Student: How does a binder grip a face of beta strands, where greasy side chains lie among charges and backbone groups that need hydrogen bonds? That is the problem posed by our target, a DUF503 domain-containing protein from Chloroflexota.

The target sequence is: MPIGSALVELEIPASNSLKDKRRVVKSVIARLRHRYNLAVAEVDSLDEWHRATIMLVTVANSSGYAHGLLEKAVDDLASWRLDCVIAAYEIEIW

The starting minibinder, 89 residues long, is: MTPEDRERVARRDELYRAEIERVGGAAQRAAARARAAGDPERARAIMLDGYQRLLEAFEENPQPVPSKSSVKADLLKEHLRRQIEVLQQ

Folding the sequences together gives this model.
């Protein structure tokens, strides 16, 4: 039973406050949860105005499915124009 | 985090990986056999039991210190609870 995780670092350049950052991050999290069978939360940079780190977790029937789901989620996030930019990401299969 | 805390966290991550392979792997293989035998309801029951056992193991063996690994463990448990709920309808 493969389990996959992705650690995704976001930059939110238009943010002018912690409230602005949290609004963008909340929107990102809500859309990821709606579109994909995964759990997601902000895990680092919680007090930063222009940065957020989120973690995605999923369980899949195969390592390929787990990795593919996480890659697609990251690719789609990059395309959604949610006023954020992916600075880096790392995928781990357990 | 201290070097000692890093070692405690790493050992718990190893326990989680071992339980995923032992419990999760066994359930997945048995469910695949049930599906191949034309019994999808049995396969569903096997997977439900596997998810429940895995969740119990993680709940009984929490990550010992706040870290990225403890957040990952929390997300994993949350995800398992969702899978269980879906399978139970």
């Amino acid at each position: 039973m493969p389990i996959g995780s992705a650690l995704v670092e976001l930059e939110i350049p238009a943010s002018n406050s912690l409230k602005d950052k949290r609004r963008v991050v909340k929107s990102v999290i809500a859309r990821l949860r709606h579109r994909y069978n995964l759990a997601v939360a902000e895990v680092d940079s919680l007090d930063e105005w222009h940065r957020a780190t989120i973690m995605l977790v999923t369980v899949a029937n195969s390592s390929g499915y787990a990795h593919g789901l996480l890659e697609k989620a990251v690719d789609d996030l990059a395309s959604w124009r949610l006023d954020c930019v992916i600075a880096a990401y790392e995928i781990e299969i357990w | 985090m201290t070097p000692e805390d890093r070692e405690r966290v790493a050992r718990r991550d190893e326990l989680y990986r071992a339980e995923i392979e032992r419990v999760g792997g066994a359930a997945q293989r048995a469910a695949a056999r049930a599906r191949a035998a034309g019994d999808p309801e049995r396969a569903r029951a096997i997977m439900l039991d596997g998810y429940q056992r895995l969740l119990e193991a993680f709940e009984e063996n929490p990550q010992p210190v706040p870290s990225k690994s403890s957040v990952k463990a929390d997300l994993l448990k949350e995800h398992l609870r969702r899978q269980i709920e879906v399978l139970q309808q």

Tutor: It has to cover the nonpolar surface without stranding the polar groups. This binder lays helix 3 across the strands, with further contacts from helices 1 and 2. All structures and binding effects here are predictions, not experimental findings. Each candidate is compared with the parent sequence, meaning the best design so far.

Student: Binder Tyr16, in helix 1, grazes target Trp94. Is Y16V predicted to help or harm binding?

Tutor: Harm it. The candidate cannot be placed reliably on the target. Tyrosine's ring may support the packing around Trp94 in a way that small, branched valine cannot.

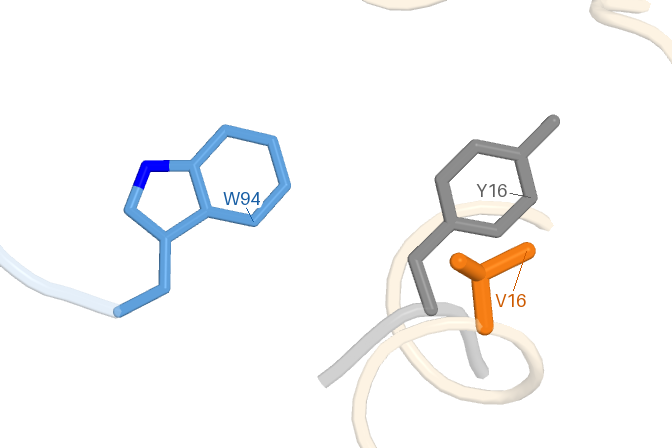
Y16V beside target Trp94, with the old side chain gray, the new one orange and target residues blue. The close-ups each come from a single predicted structure, whose polar contacts are dashed; the text goes by what most predictions agree on, which may be fewer bonds.

Student: Binder Leu76, in helix 3, rests against target Ile3 and Val57. Where do the predictions sort L76V: stronger binder, weaker binder or no change?

Tutor: Stronger, by a wide margin, so it becomes the parent sequence. Val76 keeps only the Ile3 contact, but binder Phe58 now meets target Trp94, binder Lys72 hydrogen-bonds to target Ser5, and binder Glu78 reaches target Ala39. The shorter side chain probably lets the helix settle better against the strands.

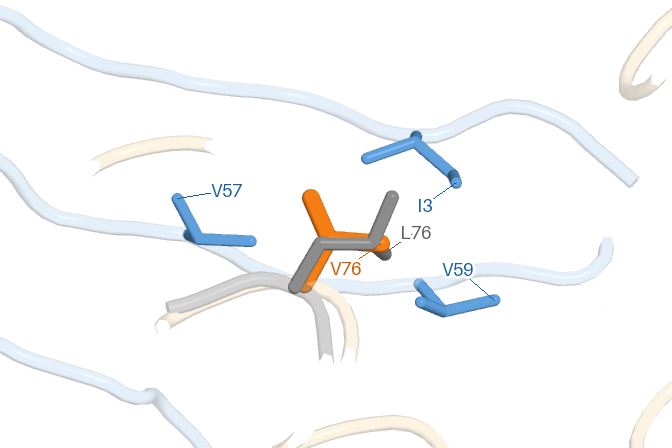
L76V with target Ile3, Val57 and Val59.

Student: Binder Arg17, in helix 1, forms a salt bridge with target Glu92 and lies against Trp94. Does R17V make the modelled association less stable?

Tutor: Yes, much less stable, and no dependable arrangement emerges. Valine has neither the positive charge nor the long stem to lay along the tryptophan ring, and either loss could matter.

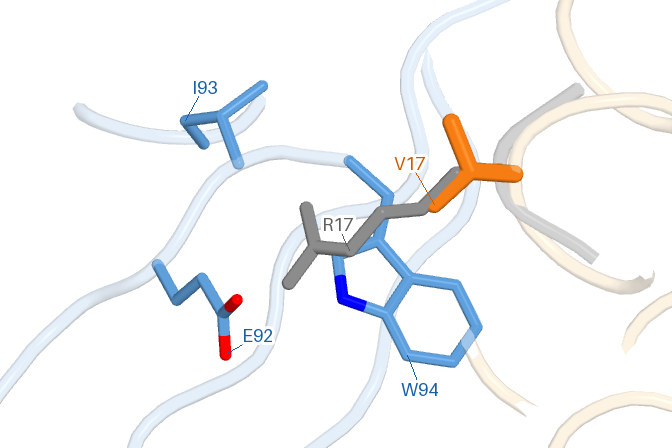
R17V superimposed on the parent's pose, with target Glu92, Ile93 and Trp94.

Student: Binder Gly50, in helix 2, only brushes target Met1. What is the predicted effect of G50Y on binding?

Tutor: Negative, strongly so. The binder's placement becomes uncertain. A spot occupied by glycine may simply have no room for an aromatic ring.

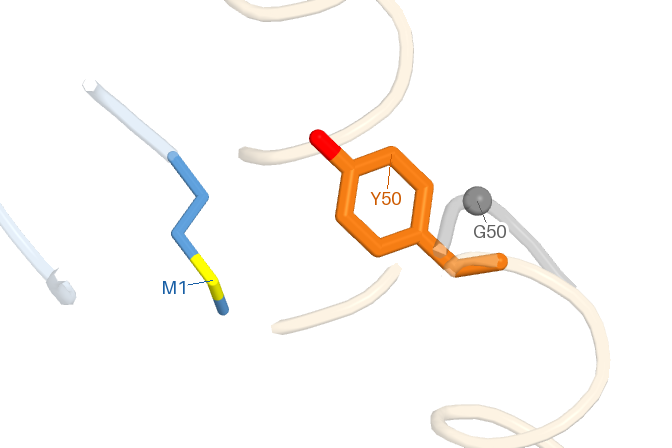
G50Y near target Met1.

Student: Binder Gly24, in helix 1, skims target Met1, while binder Leu54, in helix 2, skims target Met1 and Ile3. With G24L and L54E together, is binding expected to be tighter or looser?

Tutor: Far looser, with no trustworthy geometry to inspect. Leucine might crowd Met1, or glutamate might bury a charge in nonpolar surroundings, but this candidate cannot separate the two.

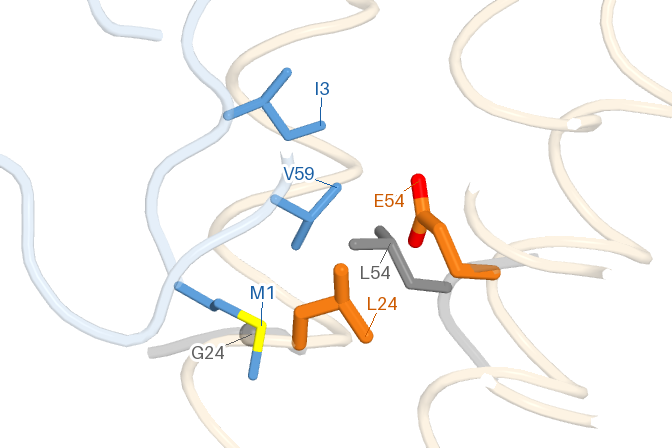
G24L and L54E with target Met1, Ile3 and Val59.

Student: Binder His79, in helix 3, contacts target Asn37, Leu38, Thr58 and Val59, and hydrogen-bonds to the Val59 backbone. Plainly, does H79R help or harm predicted binding?

Tutor: It harms it badly, leaving the complex poorly defined. Arginine's length and positive charge probably fit poorly in this niche beside the target backbone.

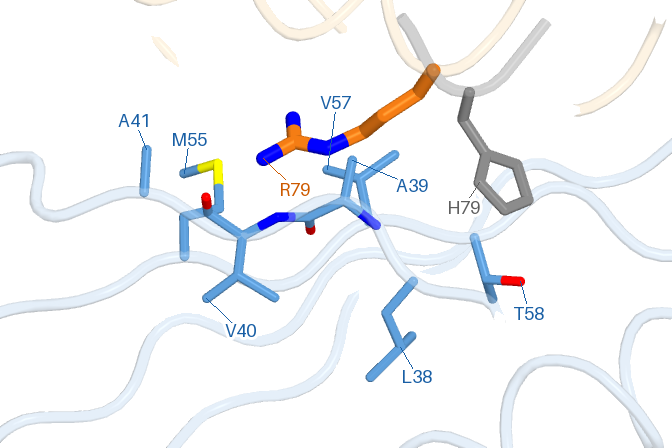
H79R overlaid on the parent's pose, with target residues including Leu38, Ala39, Val57 and Thr58.

Student: Binder Val76 touches target Ile3, and binder His79 has the contacts just described. Which bin does the pair V76A and H79V fall into: stronger, weaker or unchanged?

Tutor: A much weaker binder, by prediction, with no reliable placement. Alanine may be too short to cover Ile3, and valine's side chain cannot hydrogen-bond at position 79. Either or both could be responsible.

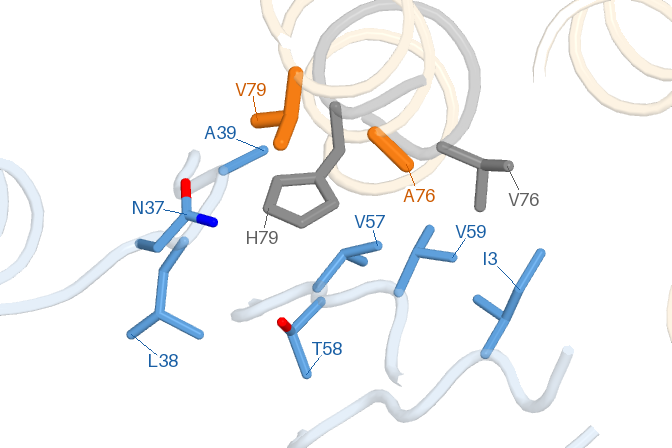
V76A and H79V overlaid on the parent's pose, with target residues including Ile3, Asn37 and Val59.

Student: Binder Lys72, in helix 3, hydrogen-bonds to target Ser5, runs along Met55 and Trp94, and forms a salt bridge with Glu92. Does K72E destabilize the computed complex?

Tutor: Yes, it becomes less stable. Glu72 retains only the Met55 contact, and binder Phe58 parts from target Trp94. The likely trouble is a shorter side chain bringing negative charge near target Glu92.

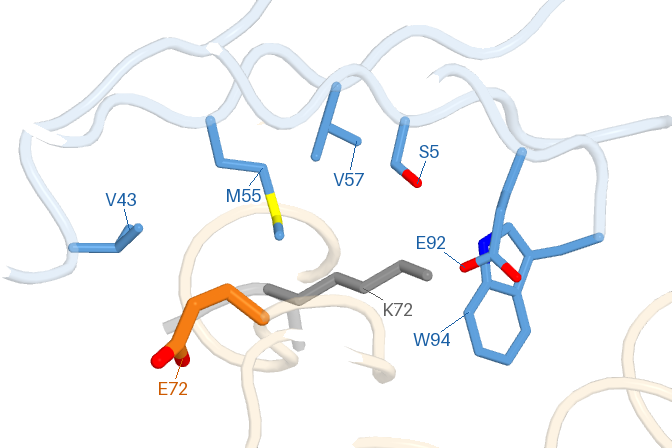
K72E with target residues including Ser5, Met55, Glu92 and Trp94.

Student: Binder Leu54 sits at the fringe of target Met1 and Ile3. What is the effect of L54F on modelled binding?

Tutor: Sharply negative. Phe54 does press against both residues, and binder Gln28 gains contact with target Met1. However, binder Lys72 loses its hydrogen bond to target Ser5, and binder His79 leaves target Leu38. The bulkier ring may gain local contact at the cost of shifting helix 3.

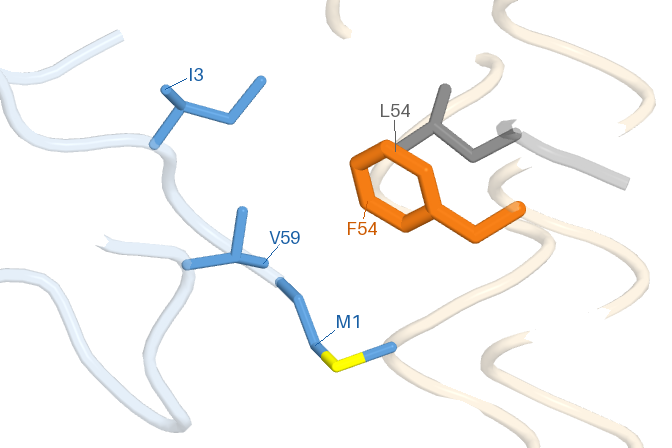
L54F with target Met1, Ile3 and Val59.

Student: Binder Ala27, in helix 1, makes glancing contact with target Met1. Is the A27M candidate tighter or looser than the parent sequence?

Tutor: Much looser, the prediction says. Met27 settles against target Met1, so the contacts do not explain the loss.

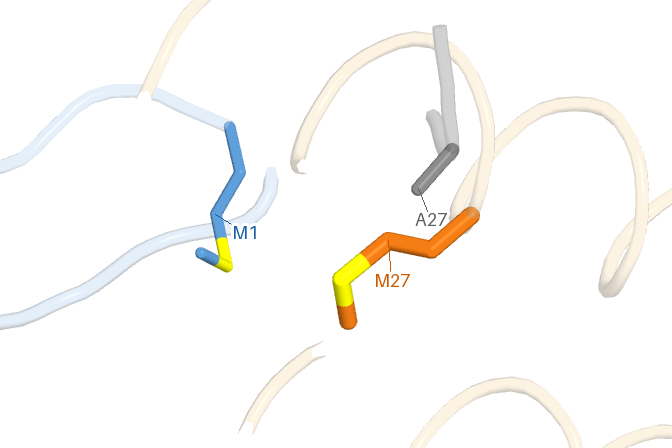
A27M beside target Met1.

Student: Binder Leu75, in helix 3, nestles among target Ala39, Val40, Ala41, Met55 and Val57. Does L75I help or harm?

Tutor: It greatly harms predicted binding. Ile75 keeps all those neighbours except Val40. Binder His79 picks up target Ala39 as binder Glu78 loses it, and binder Leu80 loses target Val59. Isoleucine branches closer to the backbone than leucine, which may alter how the helix sits.

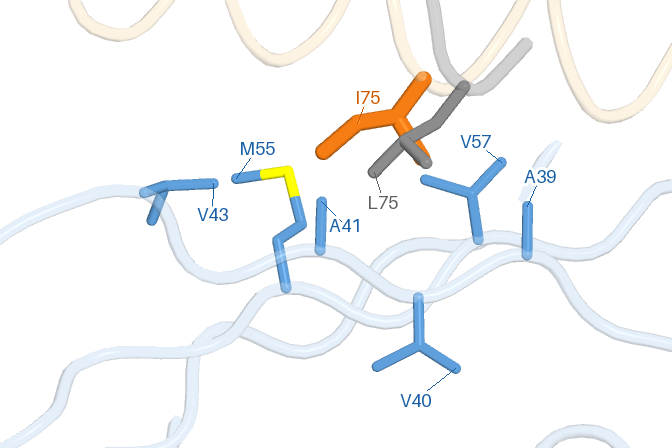
L75I with target residues including Ala39, Val40, Ala41, Met55 and Val57.

Student: Back to binder His79, lying among target Asn37, Leu38, Thr58 and Val59. Does H79N sort as stronger, weaker or unchanged?

Tutor: Stronger in the predictions, and this candidate is the new parent sequence. Asn79 gives up Leu38 but stays against Thr58 and Val59, keeps the backbone hydrogen bond and adds one to Asn37. Binder Gln83 also bonds to the target's Val59 backbone. A compact amide seems well matched to these polar groups.

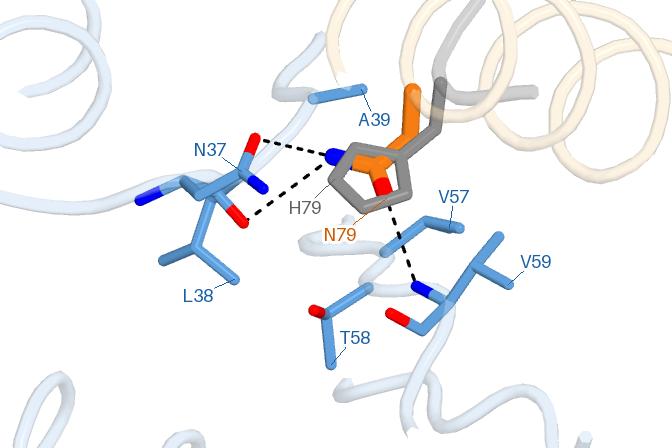
H79N with target residues including Asn37, Thr58 and Val59.

Student: Binder Leu80, in helix 3, leans on target Val59. Is the association expected to be less stable with L80W?

Tutor: Yes, far less, and the binder finds no convincing position. Tryptophan is probably too large for the space that leucine fills.

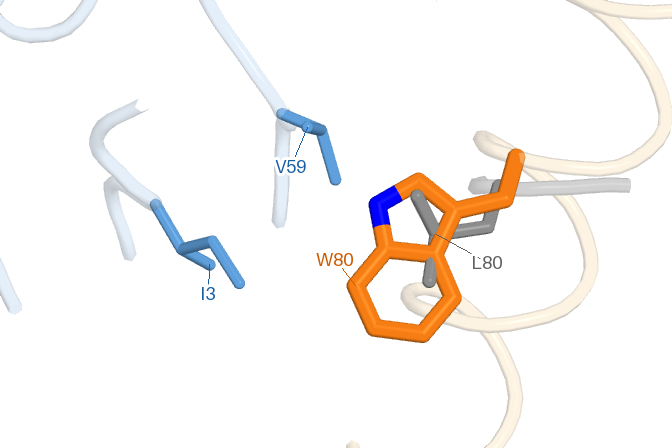
L80W superimposed on the parent's pose, with target Ile3 and Val59.

Student: Binder Arg82, in helix 3, now has only marginal contact with target Asn37. How does R82T affect computed binding?

Tutor: Negatively, and by a lot. Thr82 still just grazes Asn37, while binder Tyr16 and Arg17 both lose their hold on target Trp94. Threonine's branched side chain suits helices poorly and might disturb the fold, but the local contacts offer no explanation.

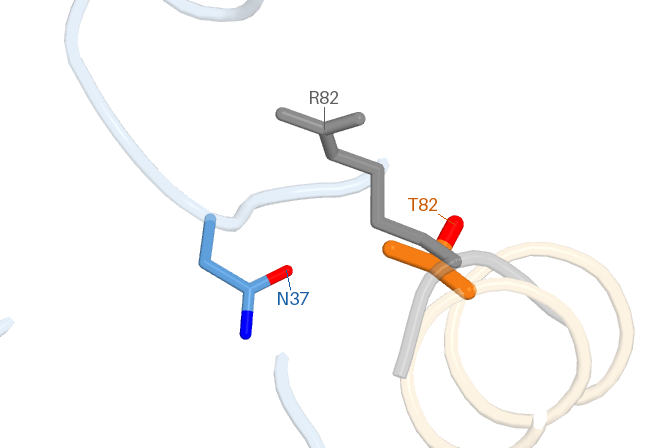
R82T near target Asn37.

Student: Binder Arg17 pairs with target Glu92 and touches Trp94. Binder Asn79 hydrogen-bonds to target Asn37 and the Val59 backbone. Is a candidate with both R17K and N79E tighter or looser?

Tutor: Tighter, as modelled, and both changes enter the parent sequence. Lys17 stays on Trp94 without the salt bridge. Glu79 contacts target Leu38, Ala39, Val57 and Val59, and hydrogen-bonds to the Ala39 backbone instead. Binder Lys68 gains target Val43, while binder Gln28 and Phe58 lose their packing with target Asn61 and Trp94, respectively. The new fit at position 79 may outweigh those losses, but neither change can be credited alone.

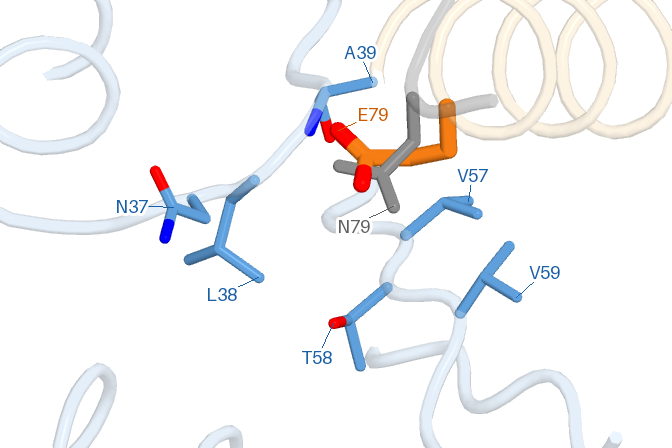
N79E with target residues including Leu38, Ala39, Val57 and Val59.

Student: In this parent sequence, binder Tyr16 lies against target Trp94. Does Y16N help or harm?

Tutor: It harms predicted binding. Asn16 scarcely reaches Trp94, although binder Leu54 gains contact with target Met1. As with valine here, a small side chain seems a poor substitute for the ring.

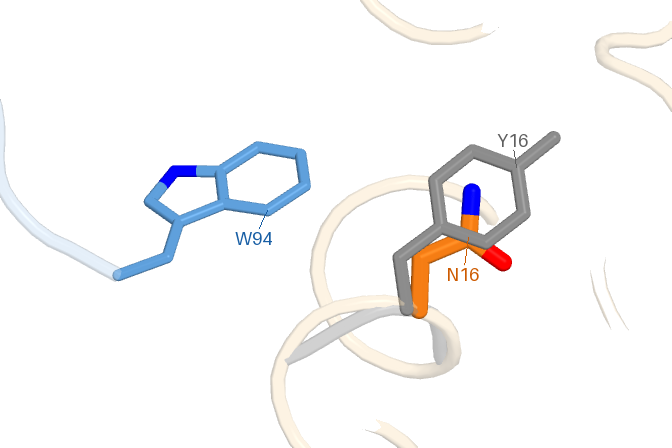
Y16N beside target Trp94.

Student: Binder Arg82 now rests on target Asn37. Is the R82N candidate predicted to be stronger, weaker or unchanged?

Tutor: About unchanged, so the parent sequence stays. Asn82 makes no lasting target contact, which suggests that arginine's contact is dispensable. The threonine result may therefore reflect threonine itself, though it arises in a different parent sequence.

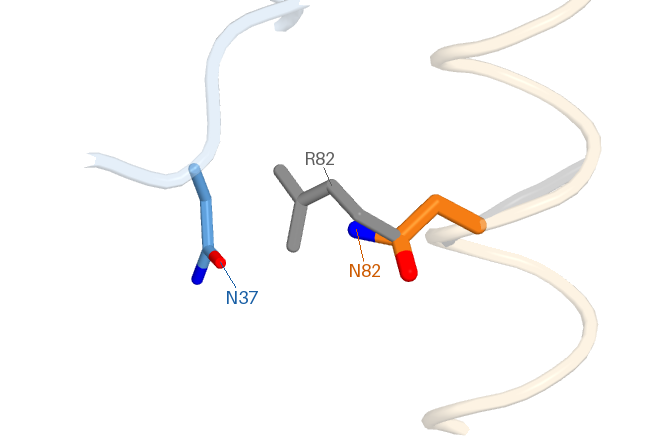
R82N near target Asn37.

Student: Which design comes out best overall?

Tutor: The one carrying R17K, L76V and H79E, the last by way of asparagine. It is predicted to bind far better than the starting design, with a confidently modelled interface.

Its sequence is: MTPEDRERVARRDELYKAEIERVGGAAQRAAARARAAGDPERARAIMLDGYQRLLEAFEENPQPVPSKSSVKADLVKEELRRQIEVLQQ

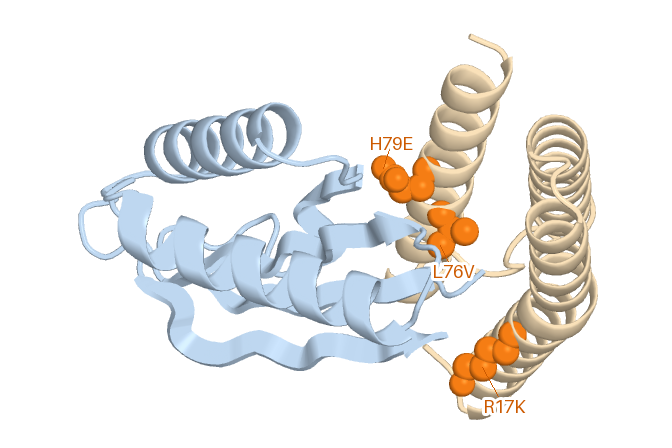
The whole final complex, with the target pale blue, the binder pale orange and side chains that differ from the start as orange spheres.

Student: So what does this target want from a binder?

Tutor: The predictions favor closely sized nonpolar side chains along helix 3: leucine at 75 over target Ala39 through Ala41, Met55 and Val57, valine at 76 against target Ile3, and leucine at 80 against target Val59. At binder position 79 they favor a modest polar side chain that hydrogen-bonds to the target backbone, either asparagine or, in company with Lys17, glutamate.

Around target Trp94, they favor the binder's aromatic Tyr16, a long positive side chain at 17, and Lys72, which also engages target Ser5 and Glu92. Binder Gln28 and Tyr51 hold target Met1, though neither is varied here.

They argue against added bulk near target Met1, at binder positions 27, 50 and 54, and against valine at 17, glutamate at 72, isoleucine at 75, arginine at 79, tryptophan at 80 and threonine at 82. On this surface, the fit of the whole helix appears to matter more than extra contact from any one side chain.